Target, the RNase III domain of Arabidopsis thaliana ribonuclease 3-like protein 2: MEAVEKILNYKFSNKSLLKEAITHTSCTDFPSYERLEFIGDSAIGLAISNYLYLTYPSLEPHDLSLLRAANVSTEKLARVSLNHGLYSFLRRNAPSLDEKVKEFSEAVGKEDDLSVSYGGLVKAPKVLADLFESLAGAVYVDVN

Starting nanobody: EVQLVESGGGLVQAGGSLRLSCVASGITISRRTLAWYRQPPGNERDWVATIEIYRTIEADSVKGRFTVSRDNAKNTLYLQMNSLEPEDTATYYCWDYRLLIWGQGTLVTVSS

Predicted starting complex, target first:
Amino acid sequence: MEAVEKILNYKFSNKSLLKEAITHTSCTDFPSYERLEFIGDSAIGLAISNYLYLTYPSLEPHDLSLLRAANVSTEKLARVSLNHGLYSFLRRNAPSLDEKVKEFSEAVGKEDDLSVSYGGLVKAPKVLADLFESLAGAVYVDVN
Amino acid sequence: EVQLVESGGGLVQAGGSLRLSCVASGITISRRTLAWYRQPPGNERDWVATIEIYRTIEADSVKGRFTVSRDNAKNTLYLQMNSLEPEDTATYYCWDYRLLIWGQGTLVTVSS
């Protein structure tokens, strides 16, 4: 719990929201993150829209929409989760997810190493993007 | 083969200092998120500190006393521990968030 709050630079008033946000559906002892993911998807979209609106006042809505779509992709969100180590905090009972995340992590590591990039051949696990969205949703709900 | 090997543990008096090292092989640590955890005798592993590309973060119990750093040339993660207290007695582990691997640990004993 403390590590995740430090990563997010946010201290939860309701710790149950944080626990829910890091609970995968394979754990049946607590509500899982799907509802928080739902609201988190919208919260991230609004945050990106607000940034683009303020940063690019001369861009037309079509171009703003294209930029937003490029910045909220599953691939981008999964890489954010991976780079902050968020997966290690996910409450789960699903060994096959660990294998998928390891495979993706290794592919991303090879991209970092050199001039030849093959990371696009390993699909970003949806769970990584979902985890980022559920945490964003939890922060959004806890703020008010 | 990827390995993390901790060293630098030992017996130290309360108020003293130690620097722990975690030497990585098989990976380059320069842009990776890595952490120190500790396991007090008979207890669960507790998070101590994390180093990311552009920042470090520390548990409140060690903030101001422990500093995490890395030396990219030596491919080594460090934990500088100052003002040690008996409650800091534990086996200290380094952790790679990307590969989800632990080192073997190094024992720190702080006597009163």
């Amino acid at each position: 719990m403390e590590a995740v709050e430090k990563i997010l630079n946010y201290k939860f008033s309701n710790k149950s929201l944080l626990k829910e946000a890091i609970t995968h559906t394979s754990c049946t002892d607590f509500p899982s993150y799907e509802r928080l993911e739902f609201i988190g998807d919208s919260a991230i979209g609004l945050a990106i829209s607000n940034y683009l609106y303020l940063t690019y006042p001369s861009l037309e809505p079509h171009d703003l929409s294209l930029l937003r779509a490029a910045n909220v992709s599953t691939e981008k969100l999964a890489r954010v989760s991976l780079n902050h180590g968020l997966y290690s905090f996910l409450r789960r009972n699903a060994p096959s997810l660990d294998e998928k995340v390891k495979e993706f992590s290794e592919a991303v590591g090879k991209e970092d190493d050199l001039s030849v990039s093959y990371g696009g051949l390993v699909k970003a696990p949806k769970v990584l993007a979902d985890l980022f969205e559920s945490l964003a949703g939890a922060v959004y709900v806890d703020v008010n | 083969e990827v390995q993390l090997v901790e060293s630098g543990g030992g017996l130290v008096q309360a108020g003293g200092s130690l620097r722990l090292s975690c030497v990585a092989s098989g990976i380059t640590i320069s842009r990776r998120t890595l952490a120190w955890y500790r396991q007090p005798p008979g207890n669960e592993r507790d998070w101590v500190a994390t180093i990311e590309i552009y920042r470090t973060i520390e548990a409140d119990s060690v903030k101001g006393r422990f500093t995490v750093s890395r030396d990219n040339a030596k491919n080594t993660l460090y934990l500088q521990m100052n003002s040690l207290e008996p409650e800091d007695t534990a086996t200290y582990y380094c952790w790679d968030y990307r590969l989800l691997i632990w080192g073997q640990g190094t024992l720190v004993t702080v006597s009163s």

The site was largely helical. The binder's CDR2 and nearby framework lay against target Glu2, Ala3, Lys6 and Ile7, while its CDR loops together covered the target stretch from Leu82 to Phe89 and reached toward Ser105. Residues are numbered sequentially along each chain, not by an antibody scheme. All structures and binding effects described here were computed, and none was measured. Each mutant was made from, and compared with, the best design so far, called the working design.

The first mutant combined Arg55Phe in CDR2 with Leu100Phe in CDR3 and was predicted to bind far worse. Binder Arg55 had rested against target Ile7 and hydrogen-bonded to its backbone, which a phenyl ring cannot do. Binder Leu100 had packed against target Tyr87 and Ser88. The mutant had no reliable pose, so its contacts were unknown, and either mutation could have been responsible.

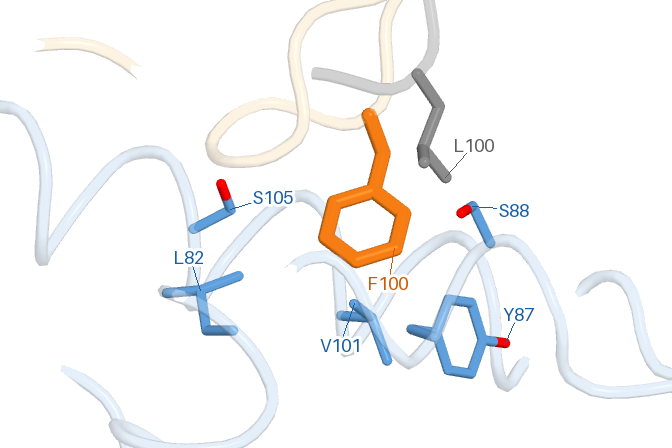
Leu100Phe near target Tyr87 and Ser88, with the old side chain in gray, the new one in orange and target residues in blue. Each close-up shows one of several predicted models, with close polar atoms joined by dashes; some don't hold up in repeat predictions, and the text doesn't count them.

With Arg55Val and Tyr97Arg, the modelled interaction became much weaker. In CDR3, Tyr97 had covered target Gly85, Ser88 and Phe89. Arginine put a flexible, charged chain in place of that ring, while valine removed the hydrogen-bonding group at 55. Both were plausible costs, but no dependable complex emerged.

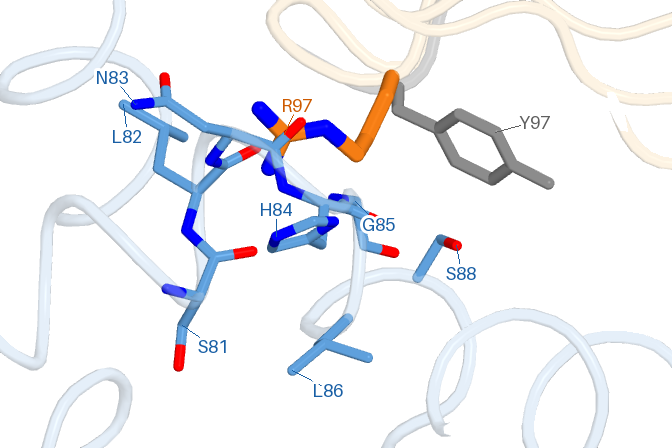
Tyr97Arg, laid onto the earlier design's pose, near target Gly85 and Ser88.

Arg55His with Tyr97Phe was also far inferior by the score. These were gentler changes, since histidine can hydrogen-bond, though with less reach than arginine, and phenylalanine lacks only the hydroxyl of tyrosine. Even so, the binder's placement became uncertain, and the pairing left the effect of losing the hydroxyl unknown.

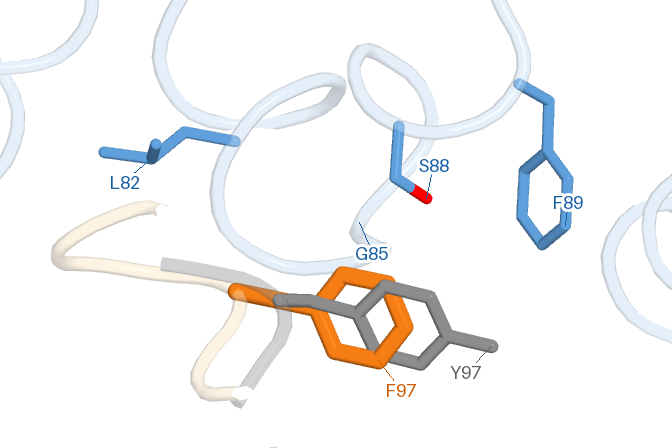
Tyr97Phe beside target Gly85, Ser88 and Phe89.

The single CDR3 mutation Trp95Leu was predicted to bind worse. The broad indole had packed against target Ser88, and the mutant could not be positioned with confidence. Leucine was perhaps too small to supply the same surface or to support the loop.

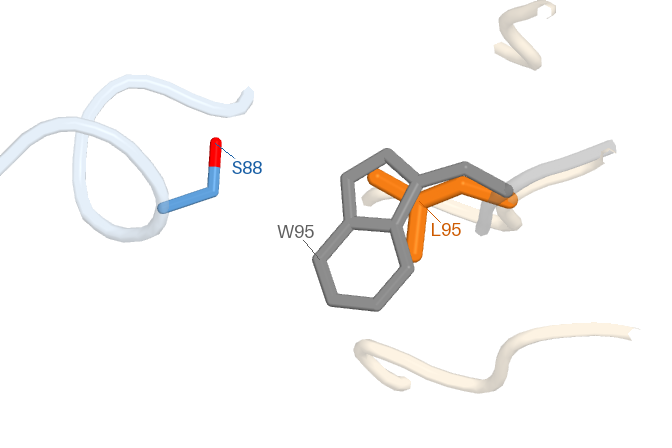
Trp95Leu next to target Ser88.

Pairing Arg55Phe with Leu100Val made the modelled interaction far weaker, again without a trustworthy pose. Valine offered less reach toward target Tyr87 and Ser88. Because both this and the larger phenylalanine at 100 had come with Arg55Phe, neither revealed what position 100 would tolerate.

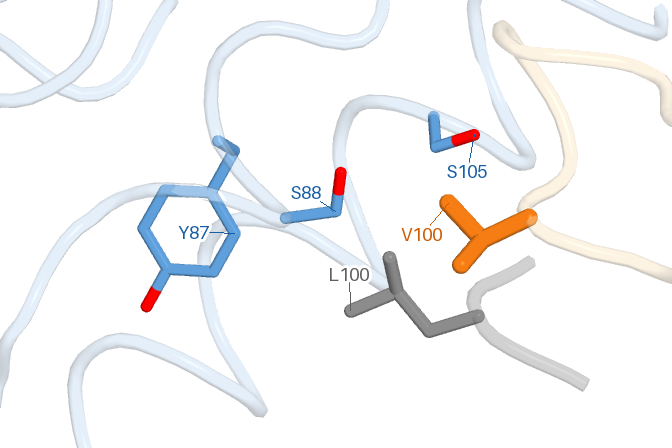
Leu100Val near target Tyr87, Ser88 and Ser105.

Tyr97Trp alone proved far inferior by the score. The position stayed aromatic, yet no convincing arrangement replaced the packing on target Gly85, Ser88 and Phe89. Glycine lets a ring approach the backbone closely, and the larger indole may not have fitted so snug a place.

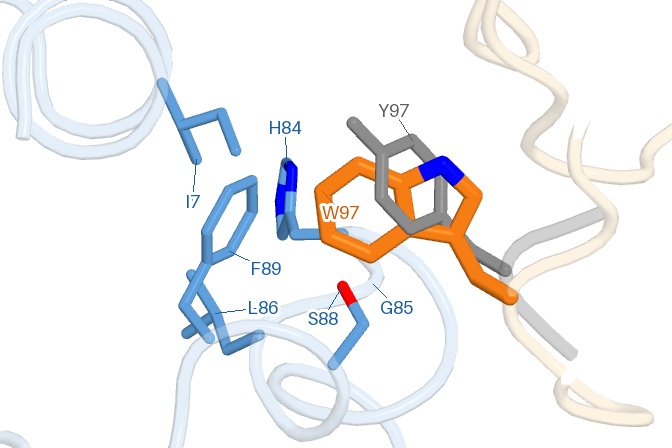
Tyr97Trp near target Gly85, Ser88 and Phe89.

Arg55Ile, by itself, was predicted to bind much worse and left the pose unresolved. A hydrophobic side chain might seem a natural partner for target Ile7, but isoleucine could not reproduce the hydrogen bond to its backbone. The long reach and polar tip of arginine apparently mattered more than nonpolar contact.

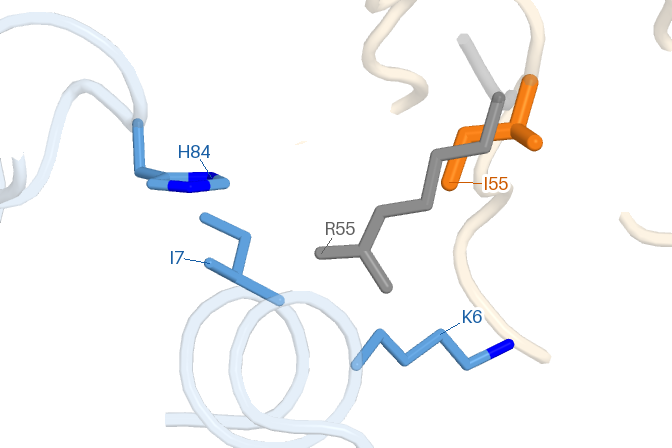
Arg55Ile among target Lys6, Ile7 and His84.

The modelled interaction weakened sharply with Ala59Thr in CDR2 and Leu99Phe in CDR3. The original residues had only grazed target Glu2 and Glu106, respectively. Both replacements added bulk beside acidic residues, but the mutant had no reliable pose, and such faint contacts did not explain the loss.

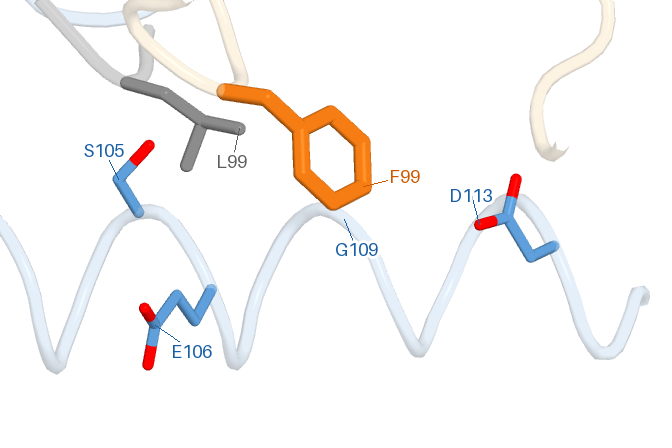
Leu99Phe near target Ser105, Glu106 and Gly109.

Ile57Tyr, in CDR2, was inferior by the score. Isoleucine had packed against target Lys6 and Ile7, whereas the tyrosine mutant found no well-defined placement. A long, rigid ring may have been too much for a space suited to a compact aliphatic group.

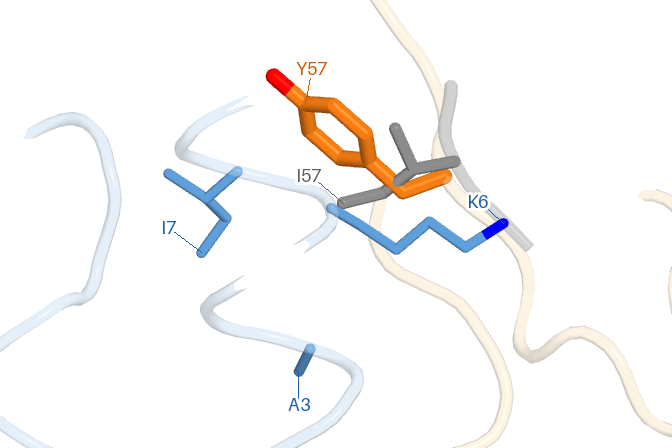
Ile57Tyr beside target Ala3, Lys6 and Ile7.

A mutant carrying Arg55Ala and Tyr97Leu was predicted to bind far worse. It gave up both the side chain that reached target Ile7 and the flat ring over Gly85, Ser88 and Phe89. Its pose was uncertain, and the two losses could not be separated.

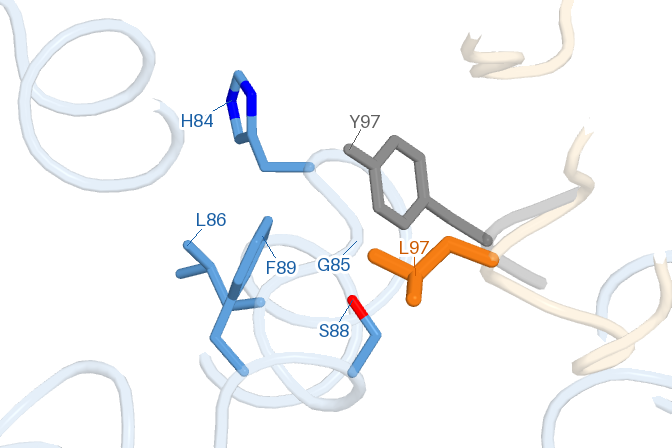
Tyr97Leu, laid onto the earlier design's pose, near target Gly85, Ser88 and Phe89.

Arg55Leu alone greatly weakened the modelled interaction and gave no credible pose. Leucine branches farther from the backbone than isoleucine, but is equally unable to hydrogen-bond to target Ile7 through its side chain. The two single mutants suggested that losing Arg55 could have accounted for much of the decline in the double mutants that lacked it.

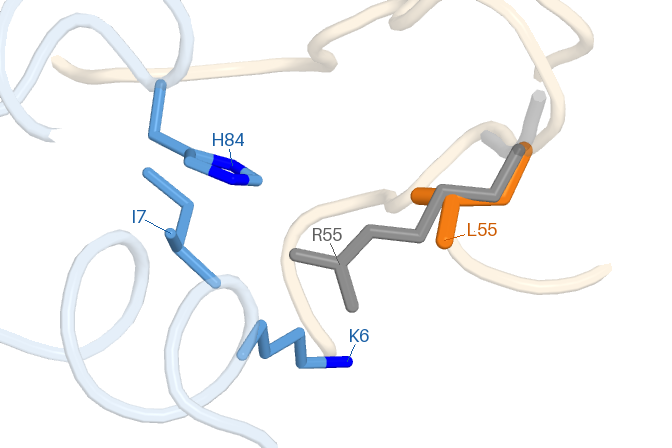
Arg55Leu among target Lys6, Ile7 and His84.

Arg55Ala together with Arg98Ser was far inferior by the score. In CDR3, Arg98 had packed against target Leu82 and Ser105, hydrogen-bonded to Asn83 and formed a salt bridge with Asp112. Serine was too short to span these partners, but with Arg55 also gone and no dependable pose, its own cost was unknown.

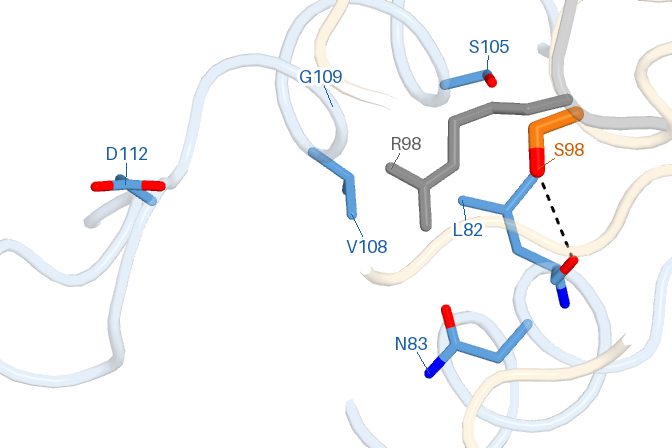
Arg98Ser near target Leu82, Asn83, Ser105 and Asp112.

Ile57Leu was predicted to bind better. Leucine packed against the same target residues, Lys6 and Ile7, while binder Arg98 lost its packing on target Leu82, so the contacts did not explain the gain. Moving the branch outward may have improved the fit without the bulk of tyrosine. This mutant became the working design.

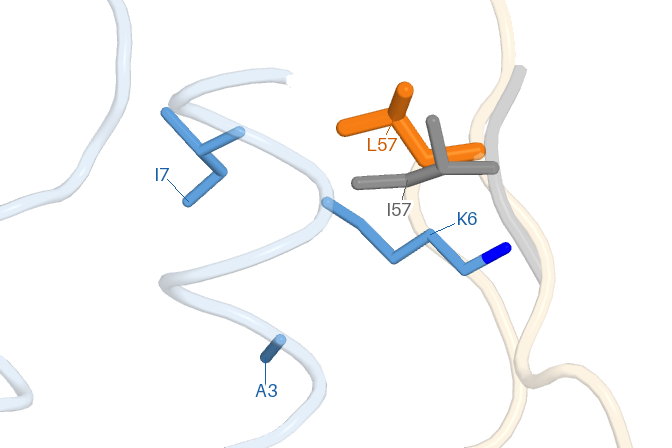
Ile57Leu beside target Ala3, Lys6 and Ile7.

On that background, Glu58Asp in CDR2 and Arg98Trp made the modelled interaction stronger. Glu58 had scarcely reached target Lys6, whereas Asp58 made a backbone hydrogen bond with it. Trp98 gave up the Asp112 salt bridge and the Asn83 hydrogen bond, but packed against target Leu82, Ser105 and Val108. It also hydrogen-bonded to the backbone of Leu82 and made a backbone hydrogen bond with Ser105. Elsewhere, binder Glu52 packed against target His84, and binder Leu99 against target Glu106.

An indole offers a broad nonpolar face along with a hydrogen-bond donor, which may have suited this partly hydrophobic patch. Neither mutation was tested alone, however, and both were carried forward.

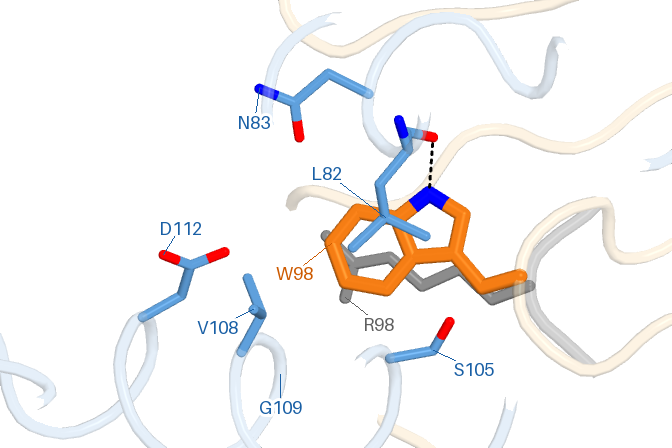
Arg98Trp among target Leu82, Ser105, Val108 and Asp112.

Adding Thr33Pro in CDR1 gave a mutant superior by the score. Threonine had hydrogen-bonded to the backbone of target Asn83, and proline packed against that residue instead. Binder Leu99 gained packing on target Lys102, while Trp98 lost its Val108 contact and its backbone hydrogen bond with Ser105. Close packing or a stiffer loop may have outweighed the lost hydrogen bonds. Pro33 joined the working design.

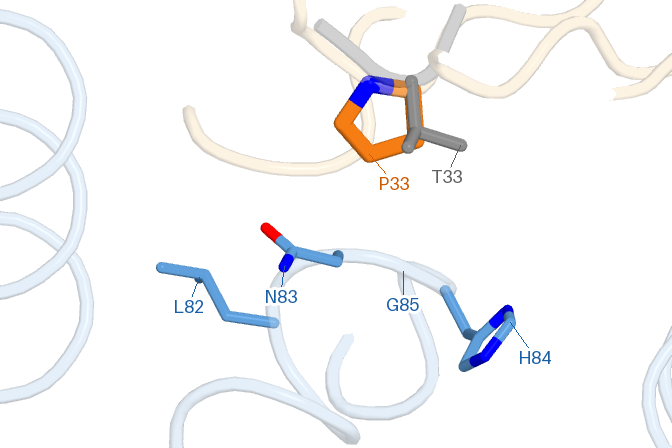
Thr33Pro beside target Leu82, Asn83 and His84.

The reversions Asp58Glu and Trp98Arg were predicted to make binding worse. Glu58 lost the backbone hydrogen bond with target Lys6, and binder Lys63 came close to that like-charged residue. Arg98 recovered the Asn83 hydrogen bond and Asp112 salt bridge and still packed against Leu82 and Ser105. It lacked the tryptophan's bond to the Leu82 backbone and the contact that the ring now made with target Gly109. Asp58 and Trp98 were thus again favored as a pair, and they were kept.

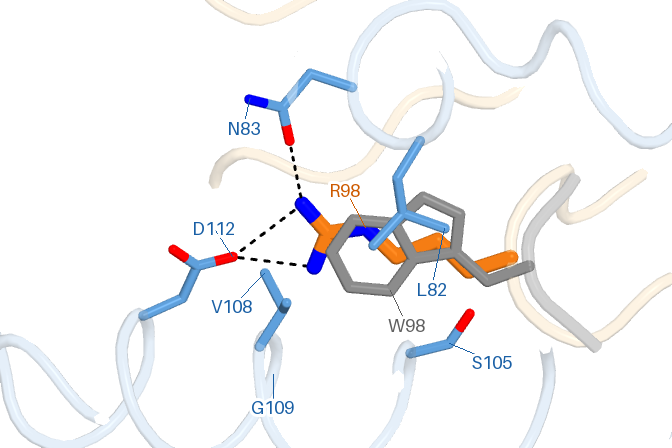
Trp98Arg among target Leu82, Asn83, Ser105 and Asp112.

With Tyr97Leu and Trp98Phe, the modelled interaction became far weaker. Leu97 still packed against target Gly85 and Phe89 but lost Ser88. Phe98 kept Leu82 and Ser105 but no longer reached Gly109 and, having no ring NH, lost the bond to the Leu82 backbone. Hydrophobicity alone seemed insufficient, although the loss could not be divided between the positions.

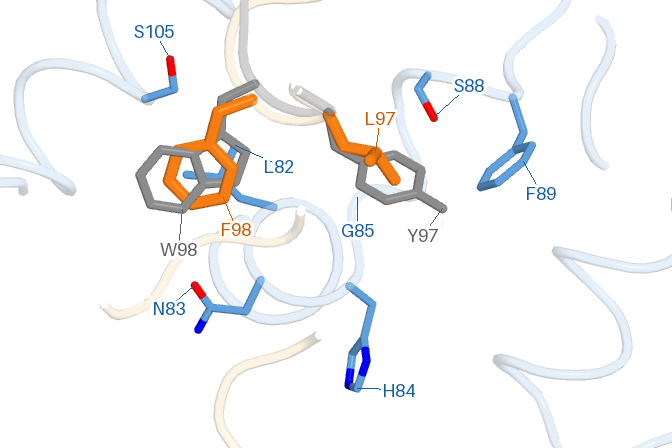
Tyr97Leu and Trp98Phe near target Leu82, Gly85, Ser88, Phe89 and Ser105.

The best design overall carried Thr33Pro, Ile57Leu, Glu58Asp and Arg98Trp. It was predicted to bind far better than the starting nanobody, with a confidently modelled interface.

Its sequence was: EVQLVESGGGLVQAGGSLRLSCVASGITISRRPLAWYRQPPGNERDWVATIEIYRTLDADSVKGRFTVSRDNAKNTLYLQMNSLEPEDTATYYCWDYWLLIWGQGTLVTVSS

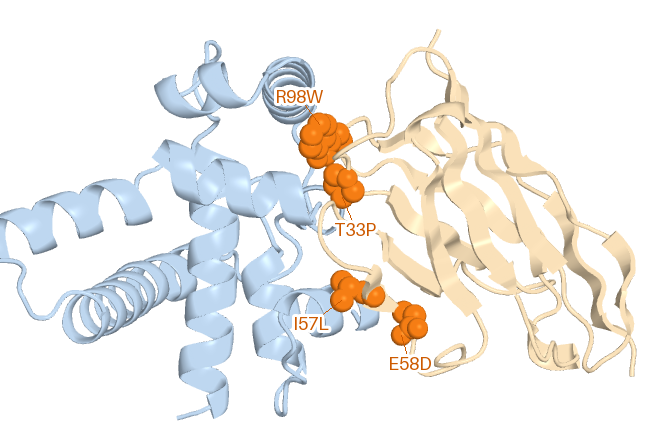
The final complex, with the target in pale blue, the binder in pale orange and the side chains that differ from the start as orange spheres.

Around target Lys6 and Ile7, the predictions favored a compact aliphatic residue at binder position 57, preferably leucine, and a long hydrogen-bond donor at 55. In the final model, Arg55 bonded to both the Ile7 backbone and His84. Along target Asn83 to Phe89, the predictions favored Pro33, Trp95 and Tyr97. Trp98, lying against target Leu82, Ser105 and Gly109, was preferred in combination with Asp58 at target Lys6.

Other binder residues contributed contacts but were never varied alone. Trp47 packed against target Glu2, Ala3 and Lys6, Leu99 against Lys102, and Leu100 against Tyr87 and Ser88. Glu52 hydrogen-bonded to His84, and Asp60 and Arg31 formed salt bridges with Lys6 and Asp113, respectively. The predictions argued against nonpolar replacements for Arg55, tyrosine at 57, leucine at 95, tryptophan at 97, and shrinking the side chains at 97 and 98 together.